# Mutating a nanobody against adenylyl-sulfate kinase

The binder covers a patch of helices and loops on adenylyl-sulfate kinase from Candidatus Woesearchaeota, where hydrophobic side chains lie among charged residues and accessible backbone. All structures and changes in binding here are computed, not measured.

Target sequence: MIIWITGMSASGKTAIANELYPLIKSKYKHTILLDGDVFRDLHNNDVDHSMEGRKKNGERICQMCHFLDKQGIHVICASLAPFHELREWNRANYSKYFEVFLDVPLNVLVQRDPKGLYKMAMNGEMKNMVGIDLPFPTPRKPDVIVNNIGDRTPKEIAEEIFSKLNLDN

Starting nanobody: EVQLQASGGGLVQPGGSLRLSCAASGITIRYAWMSWYRQAPGKQREVVATINTDGSTLYQDSVEGRFTISRDMAKNTVYLQMNSLKPEDTAVYFCNAMDTEGDGDEYWGQGTQVTVSS

Predicted starting complex, target first:
Amino acid sequence: MIIWITGMSASGKTAIANELYPLIKSKYKHTILLDGDVFRDLHNNDVDHSMEGRKKNGERICQMCHFLDKQGIHVICASLAPFHELREWNRANYSKYFEVFLDVPLNVLVQRDPKGLYKMAMNGEMKNMVGIDLPFPTPRKPDVIVNNIGDRTPKEIAEEIFSKLNLDN
Amino acid sequence: EVQLQASGGGLVQPGGSLRLSCAASGITIRYAWMSWYRQAPGKQREVVATINTDGSTLYQDSVEGRFTISRDMAKNTVYLQMNSLKPEDTAVYFCNAMDTEGDGDEYWGQGTQVTVSS
Repeated sequence: MIIWITGMSASGKTAIANELYPLIKSKYKHTILLDGDVFRDLHNNDVDHSMEGRKKNGERICQMCHFLDKQGIHVICASLAPFHELREWNRANYSKYFEVFLDVPLNVLVQRDPKGLYKMAMNGEMKNMVGIDLPFPTPRKPDVIVNNIGDRTPKEIAEEIFSKLNLDN
Repeated sequence: EVQLQASGGGLVQPGGSLRLSCAASGITIRYAWMSWYRQAPGKQREVVATINTDGSTLYQDSVEGRFTISRDMAKNTVYLQMNSLKPEDTAVYFCNAMDTEGDGDEYWGQGTQVTVSS
């Protein structure tokens, strides 16, 4: 099973994935967490943050998830990956694909932004910021939409996601 | 076909005001991230204001408090109200749309010249 947590920068992907991991691990011993930034580090950051570089990184993540899925390993993936074609491929090729969309208003993302990336992009200090000069196509068929505006803890959100996975057979 | 028609540029004295308009057709601005960019001679095009589908706005620090981006959904039009204009604001201004309902396609309007000169 592949659980993909997607959303714009500062939407809470990593925090929620970290809280979801022990819940999934308690059901499935062979569970791993795959963070998109850590995955870039594994490849020595050999692709940039342009749409082309993001697509190549996204394709690599999708293929790794597919390899693990075929061996019965469960993956929690935290990655922005703003591509419908990758989402469609994932749904068609994984044994079970569960897509979580963290839907957060831009003003909340900017206030939260722990790295200051949105303001840096607005001030010309960086390029290739999804939500400023690169698009984020809205997921068409998310299994869960989470409005992560800070009214709930990451743990509470992870518990909601876990309950909606319907893992009890 | 998506078309973005920017207008409202002109010559204005320092401290003056202008209102830019971007009339959209072939796309519904409710489902697009709408932005204003500017390009001064010999410089790279830079974003100055954006309005997201949720109505949230974000500004470049150099224009925050002076410029206001807004939308009229009924007219399918985006505005940039520019107050307290400075010579540094002299540029060609471009309207930009990024569709959130499609594949994230990006569209550009033709520029409108803003000149701030005494």

Numbering is sequential along each chain, with no antibody scheme. Every mutation is in the binder, and each variant is compared with the template, the best design so far. CDR1, CDR2 and CDR3 are the nanobody's binding loops.

## Asparagine in place of Gly102

The backbone of Gly102 in CDR3 hydrogen-bonds to the target's His84. What does adding an amide side chain do?

Result: A large predicted loss. No reliable bound arrangement emerges, so contacts cannot explain it.

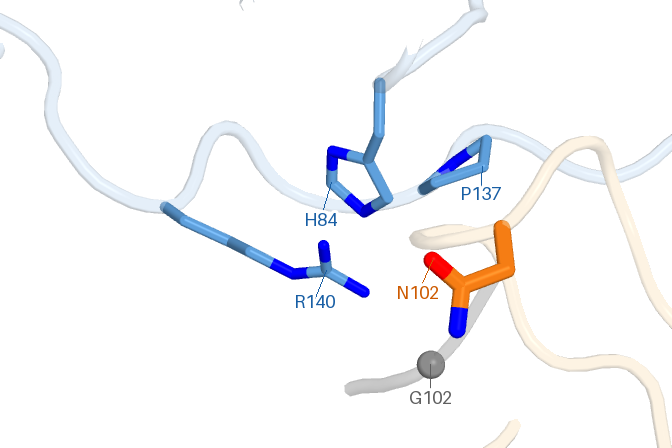
Asparagine (orange) in place of Gly102 (gray) is overlaid on the template's pose near the target's His84, Pro137 and Arg140 (blue). Here and below, any dashes link polar atoms that lie close in one sampled model; the text goes by what most predictions agree on, which may be fewer bonds.

## Leucine in place of Met98, glycine in place of Thr100

In CDR3, Met98 rests on the target's Leu134 and Pro135, while Thr100 pairs backbones with its Thr138. How does replacing both fare?

Result: Predicted binding is much weaker, and the pose is uncertain. Branched leucine may fit poorly, or glycine may loosen the loop.

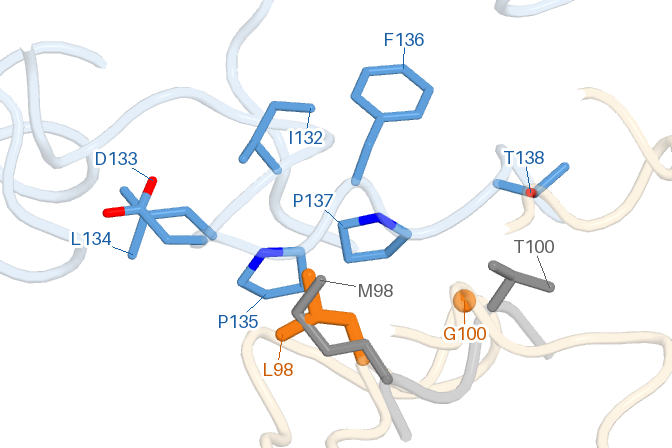
Leucine at 98 and glycine at 100 face the target's Ile132 through Thr138.

## Tryptophan in place of Asp103

Asp103 in CDR3 forms a salt bridge with the target's Arg140. Can a large aromatic stand in?

Result: This is expected to hurt badly. The binder cannot be placed with confidence, perhaps because tryptophan gives up the charge pairing and adds bulk.

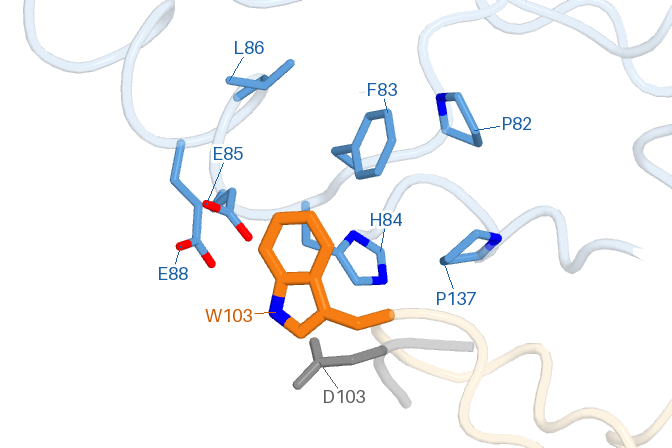
Tryptophan at 103 is overlaid on the template's pose near the target's Phe83, His84 and Glu85.

## Isoleucine in place of Leu58

Leu58 in CDR2 nestles against the target's Val110 and Met122. What follows from swapping in its isomer?

Result: The variant comes out far behind in the prediction, without a dependable pose. Isoleucine branches nearer the backbone, so shape may matter as well as hydrophobicity.

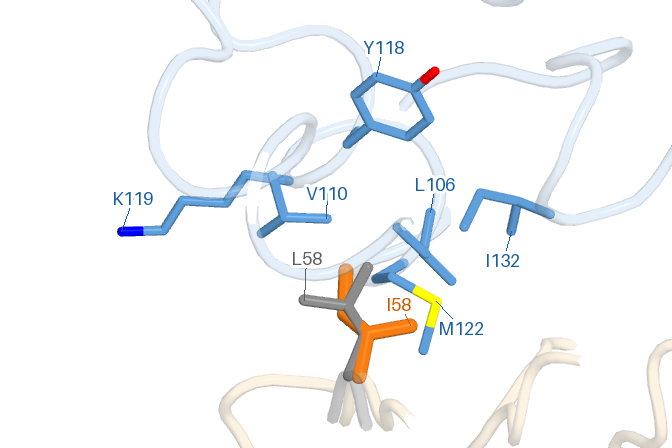
Isoleucine at 58 is shown with the target's Leu106, Val110 and Met122.

## Tyrosine in place of Glu101

Glu101 in CDR3 only grazes the target's Arg140. How does an aromatic ring do here?

Result: Tyrosine is predicted to weaken binding greatly. No convincing complex forms, possibly because the loop cannot accommodate the ring.

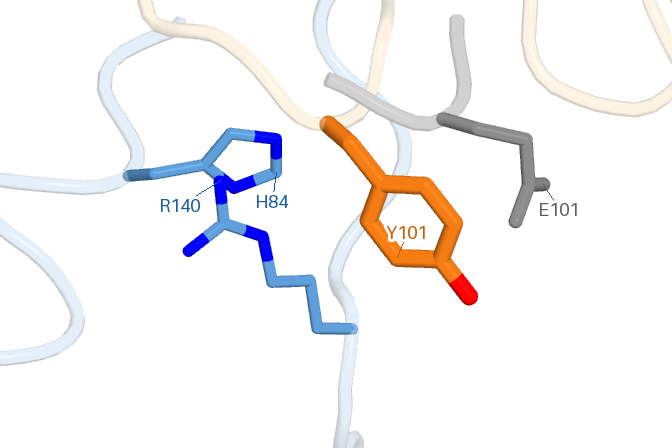
Tyrosine at 101 appears with the target's His84 and Arg140.

## Threonine in place of Glu101

What if the same glutamate, with its marginal contact to the target's Arg140, becomes small and neutral?

Result: A predicted gain, and this variant becomes the template. The backbone of Thr101 hydrogen-bonds to the target's His84 and Arg140. The short, branched side chain may favor a loop shape that presents that backbone.

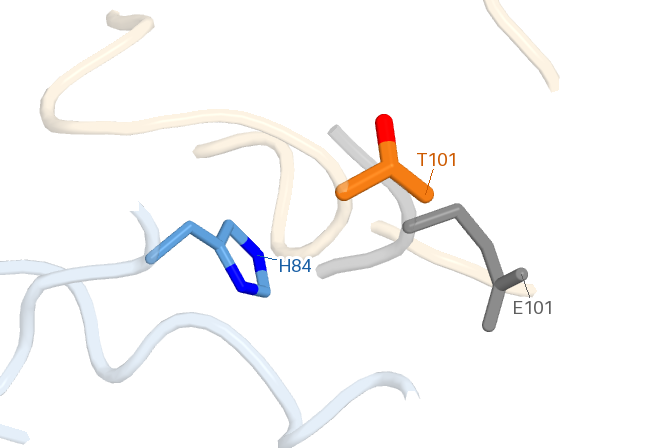
Threonine at 101 is shown beside the target's His84.

## Proline in place of Thr50, arginine in place of Gly104

Thr50 in CDR2 leans on the target's Met122, and Gly104 in CDR3 brushes its Met51 and Pro135. What do these two mutations do together?

Result: Predicted binding falls sharply, leaving no trustworthy pose. Proline could distort the strand, or arginine could crowd the interface.

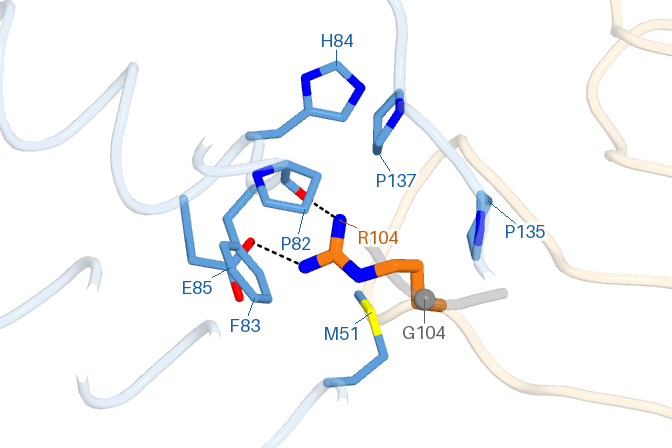
Arginine at 104 is shown with the target's Met51, Phe83 and Pro135.

## Serine in place of Thr101, aspartate in place of Gly102

Thr101 bonds through its backbone to the target's His84 and Arg140, while Gly102 now only skims those two and Pro137. How does this polar pair compare?

Result: It is expected to hurt a great deal, and placement is unreliable. Losing threonine's methyl or adding an acid beside the binder's Asp103 might unsettle the loop.

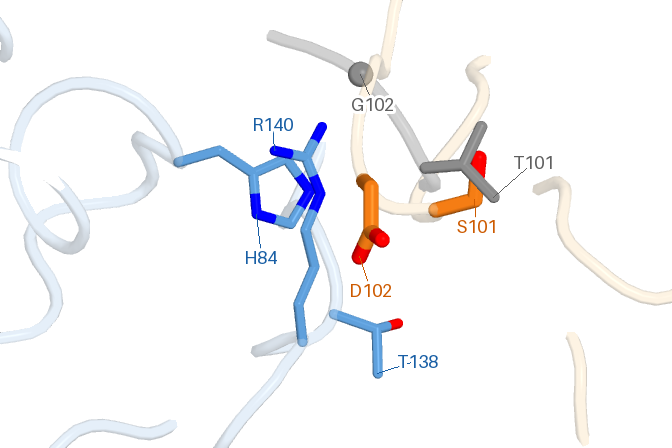
Serine at 101 and aspartate at 102 are overlaid on the template's pose near the target's His84, Thr138 and Arg140.

## Tryptophan in place of Asp103, with Thr101 present

In this template, Asp103 lies against the target's Phe83 and His84 and hydrogen-bonds to the backbone of His84 and Glu85, close to Glu85's like charge. How does tryptophan fare in this setting?

Result: Again a large predicted loss, with no firm pose. Tryptophan cannot accept those hydrogen bonds, which probably outweighs any relief of repulsion.

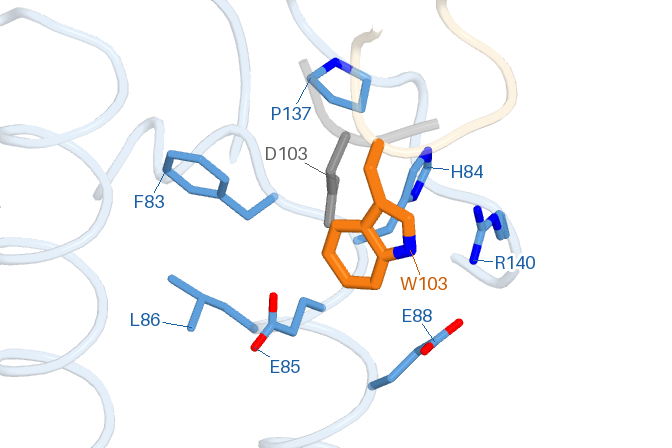
Tryptophan at 103 is overlaid on the Thr101 template's pose near the target's Phe83, His84 and Glu85.

## Serine in place of Thr100 and Thr101

Both threonines make backbone hydrogen bonds to the target's His84. Thr100 also bonds to its Thr138, and Thr101 to its Arg140. What happens without their methyl groups?

Result: The pair comes out well behind in the prediction, and the pose is unresolved. Serine keeps the hydroxyl, suggesting that branching at one or both positions steadies the loop.

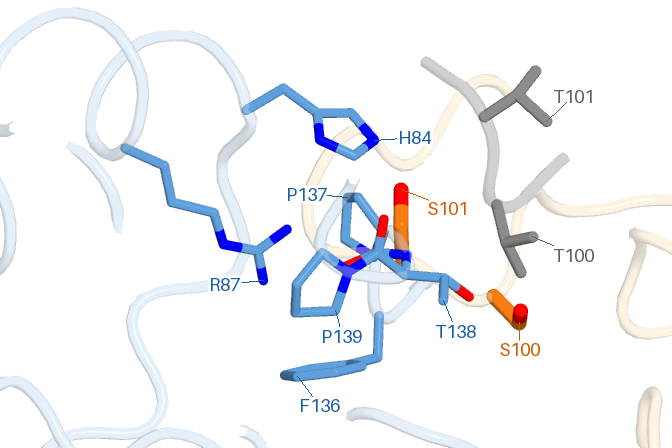
Serines at 100 and 101 are overlaid on the template's pose near the target's His84, Pro137 and Thr138.

## Aspartate in place of Ser56, leucine in place of Gly102

Ser56 in CDR2 touches the target's Leu106 and hydrogen-bonds to its Asn107, side chain and backbone. Gly102 has only glancing contacts around the target's His84. What does enlarging both do?

Result: Predicted binding is far weaker, with no credible pose. Aspartate may disrupt serine's close bonding, but leucine could equally be responsible.

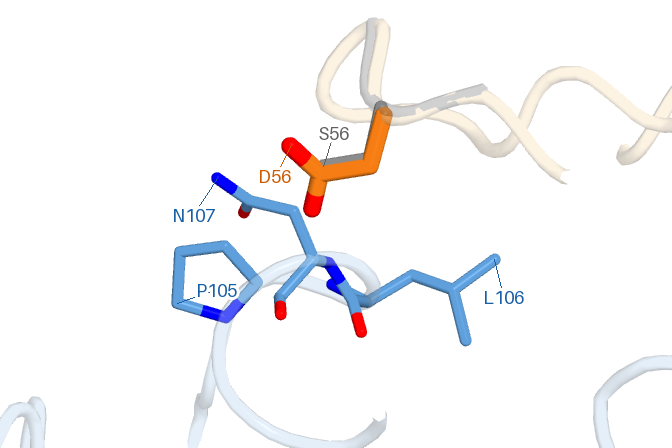
Aspartate at 56 is overlaid on the template's pose near the target's Pro105, Leu106 and Asn107.

## Methionine in place of Trp33, valine in place of Met98

Trp33 in CDR1 covers the target's Met8, Gly131, Pro135 and Phe136, and Met98 lies along its Asp133 to Pro135. How do smaller hydrophobic residues compare?

Result: They are predicted to weaken binding severely, and the binder finds no settled position. Together they may leave this surface underfilled.

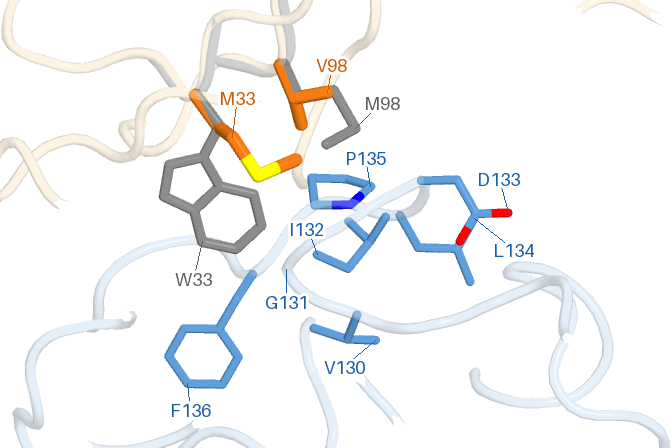
Methionine at 33 and valine at 98 are overlaid on the template's pose beside the target's Val130 through Phe136.

## Arginine in place of Gly102, glutamate in place of Asp105

In CDR3, Gly102 scarcely meets the target's His84, Pro137 and Arg140, and Asp105 has no consistent target contact. What do longer, charged side chains bring?

Result: The variant comes out ahead in the prediction and becomes the template. Contacts at both positions are essentially unchanged, so they offer no explanation, and neither mutation can be credited alone.

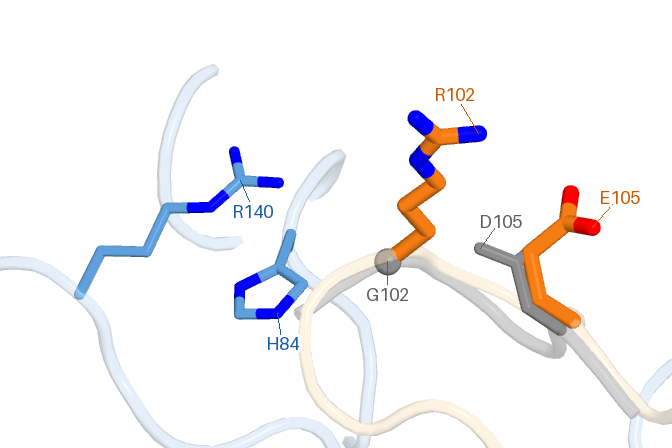
Arginine at 102 and glutamate at 105 are shown with the target's His84 and Arg140.

## Proline in place of Glu106

Glu106 in CDR3 makes faint contact with the target's Asp133. What does a rigid, uncharged residue do?

Result: Proline is predicted to strengthen binding and is carried forward. It sits against the target's Pro135. The gain may come from that ring contact, a stiffer loop, or removing an acid near another acid.

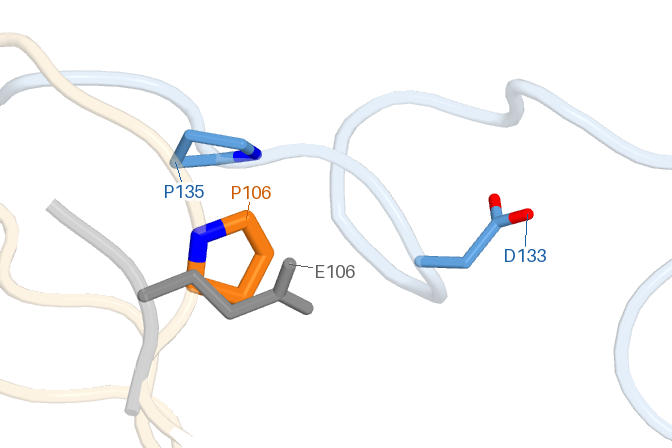
Proline at 106 is shown with the target's Asp133 and Pro135.

## Tryptophan in place of Asp54

Asp54 in CDR2 touches the target's Pro105 and hydrogen-bonds to the backbone of its Leu106. How does a broad ring compare?

Result: A large predicted loss. Trp54 instead contacts and hydrogen-bonds to the target's Asp103, and the binder's Tyr37 gains a bond to the target's Ile132 backbone. However, the binder's Thr50 and Asn52 lose the target's Met122 and Leu106, respectively, suggesting that the ring displaces CDR2.

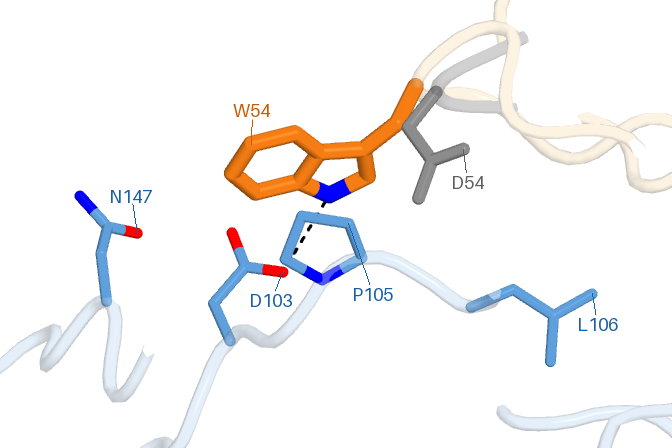
Tryptophan at 54 appears with the target's Asp103, Pro105 and Leu106.

## Histidine in place of Ser56, asparagine in place of Asp103

Ser56 hydrogen-bonds to the target's Asn107, and Asp103 to the backbone of its His84 and Glu85. Can other polar residues do these jobs?

Result: The pair is expected to hurt considerably. His56 touches the target's Pro105 and still bonds to Asn107, though not to its backbone, while Asn103 keeps only light contacts. The binder's Arg102 gains a backbone bond to the target's His84, but its Asp54 loses the target's Pro105 and Leu106. Both loops appear less well anchored, and either mutation could be the cause.

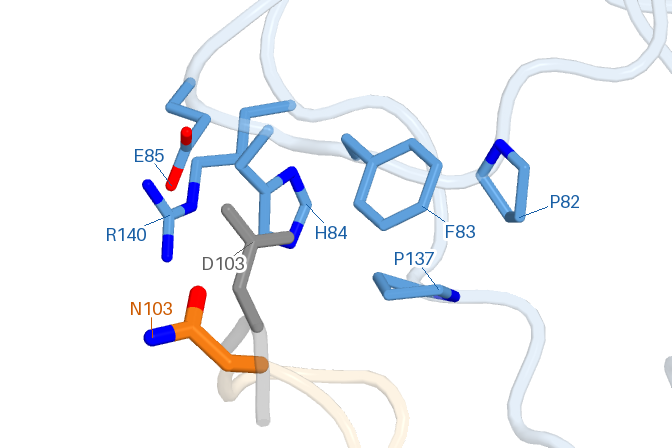
Asparagine at 103 is shown with the target's Phe83, His84 and Glu85.

## Isoleucine in place of Asp103

Besides its backbone bonds to the target's His84 and Glu85, Asp103 touches the target's Phe83. How does a hydrophobic residue of similar size fare?

Result: Predicted binding is much weaker, with the pose left in doubt. As with tryptophan, the likely cost is losing the carboxylate's hydrogen bonds.

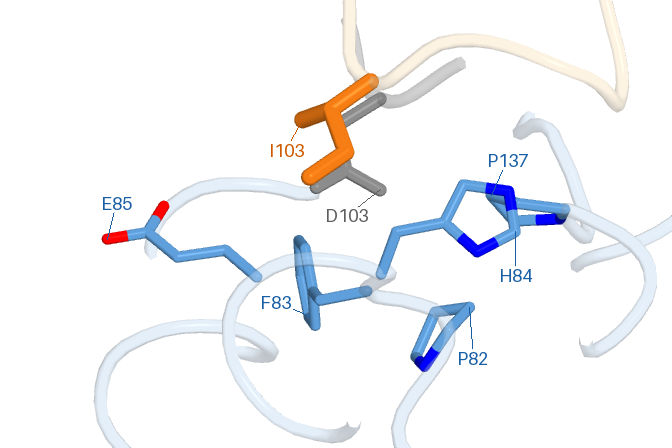
Isoleucine at 103 is overlaid on the template's pose near the target's Phe83, His84 and Glu85.

## Tryptophan in place of Thr50

Thr50 rests against the target's Met122. What does a much larger side chain do here?

Result: It comes out behind in the prediction. Trp50 reaches the target's Leu106, Met122 and Ile132, and both it and the binder's Tyr37 bond to that isoleucine's backbone. Yet the binder's Asn52 and Asp54 lose their hold on the target's Pro105–Leu106 segment, which may cost more than the new contacts repay.

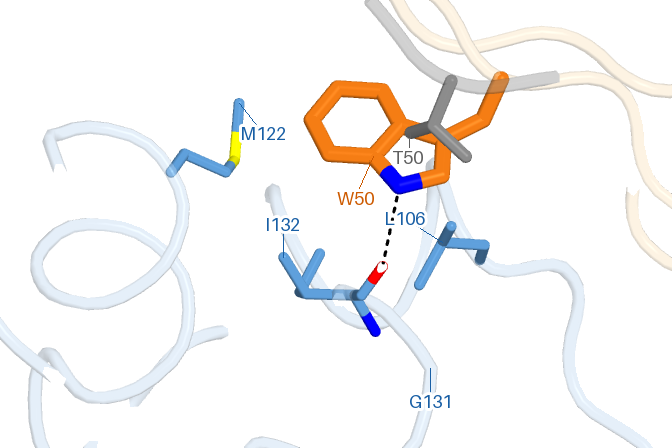
Tryptophan at 50 is shown with the target's Leu106, Met122 and Ile132.

## What does this target want from a binder?

The best design carries Thr101, Arg102, Glu105 and Pro106, all in CDR3. Its predicted binding is much stronger than at the start, and its interface is confidently modelled, with Glu105 now touching the target's Met51.

Best design: EVQLQASGGGLVQPGGSLRLSCAASGITIRYAWMSWYRQAPGKQREVVATINTDGSTLYQDSVEGRFTISRDMAKNTVYLQMNSLKPEDTAVYFCNAMDTTRDGEPYWGQGTQVTVSS

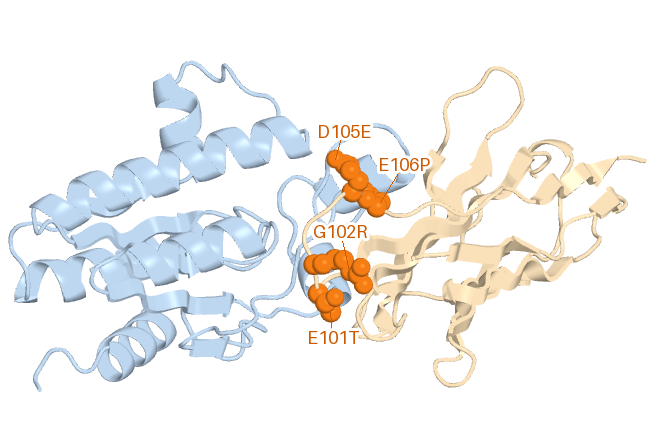
The final complex shows the target in pale blue and the binder in pale orange, with mutated side chains as orange spheres.

Around the target's His84, Glu85, Thr138 and Arg140, the predictions favor a CDR3 that offers backbone hydrogen bonds, with threonines at 100 and 101 and aspartate at 103, despite the nearby like charge. Arg102 and Glu105 are supported only as a pair.

Along the target's Gly131 to Pro135, they favor hydrophobic cover from the binder's Trp33, Met98 and Pro106, although the first two were changed only alongside other mutations. Against the target's Pro105 to Val110 and Met122, they favor small polar residues at binder positions 50, 54 and 56, plus leucine at 58. The framework's Val47 and Asp61 add contacts to the target's Met122 and Asn123, respectively.

The predictions argue against large aromatics at binder positions 50, 54, 101 and 103, against isoleucine at 58 or 103, and against new contacts that come at the expense of CDR2's existing hold.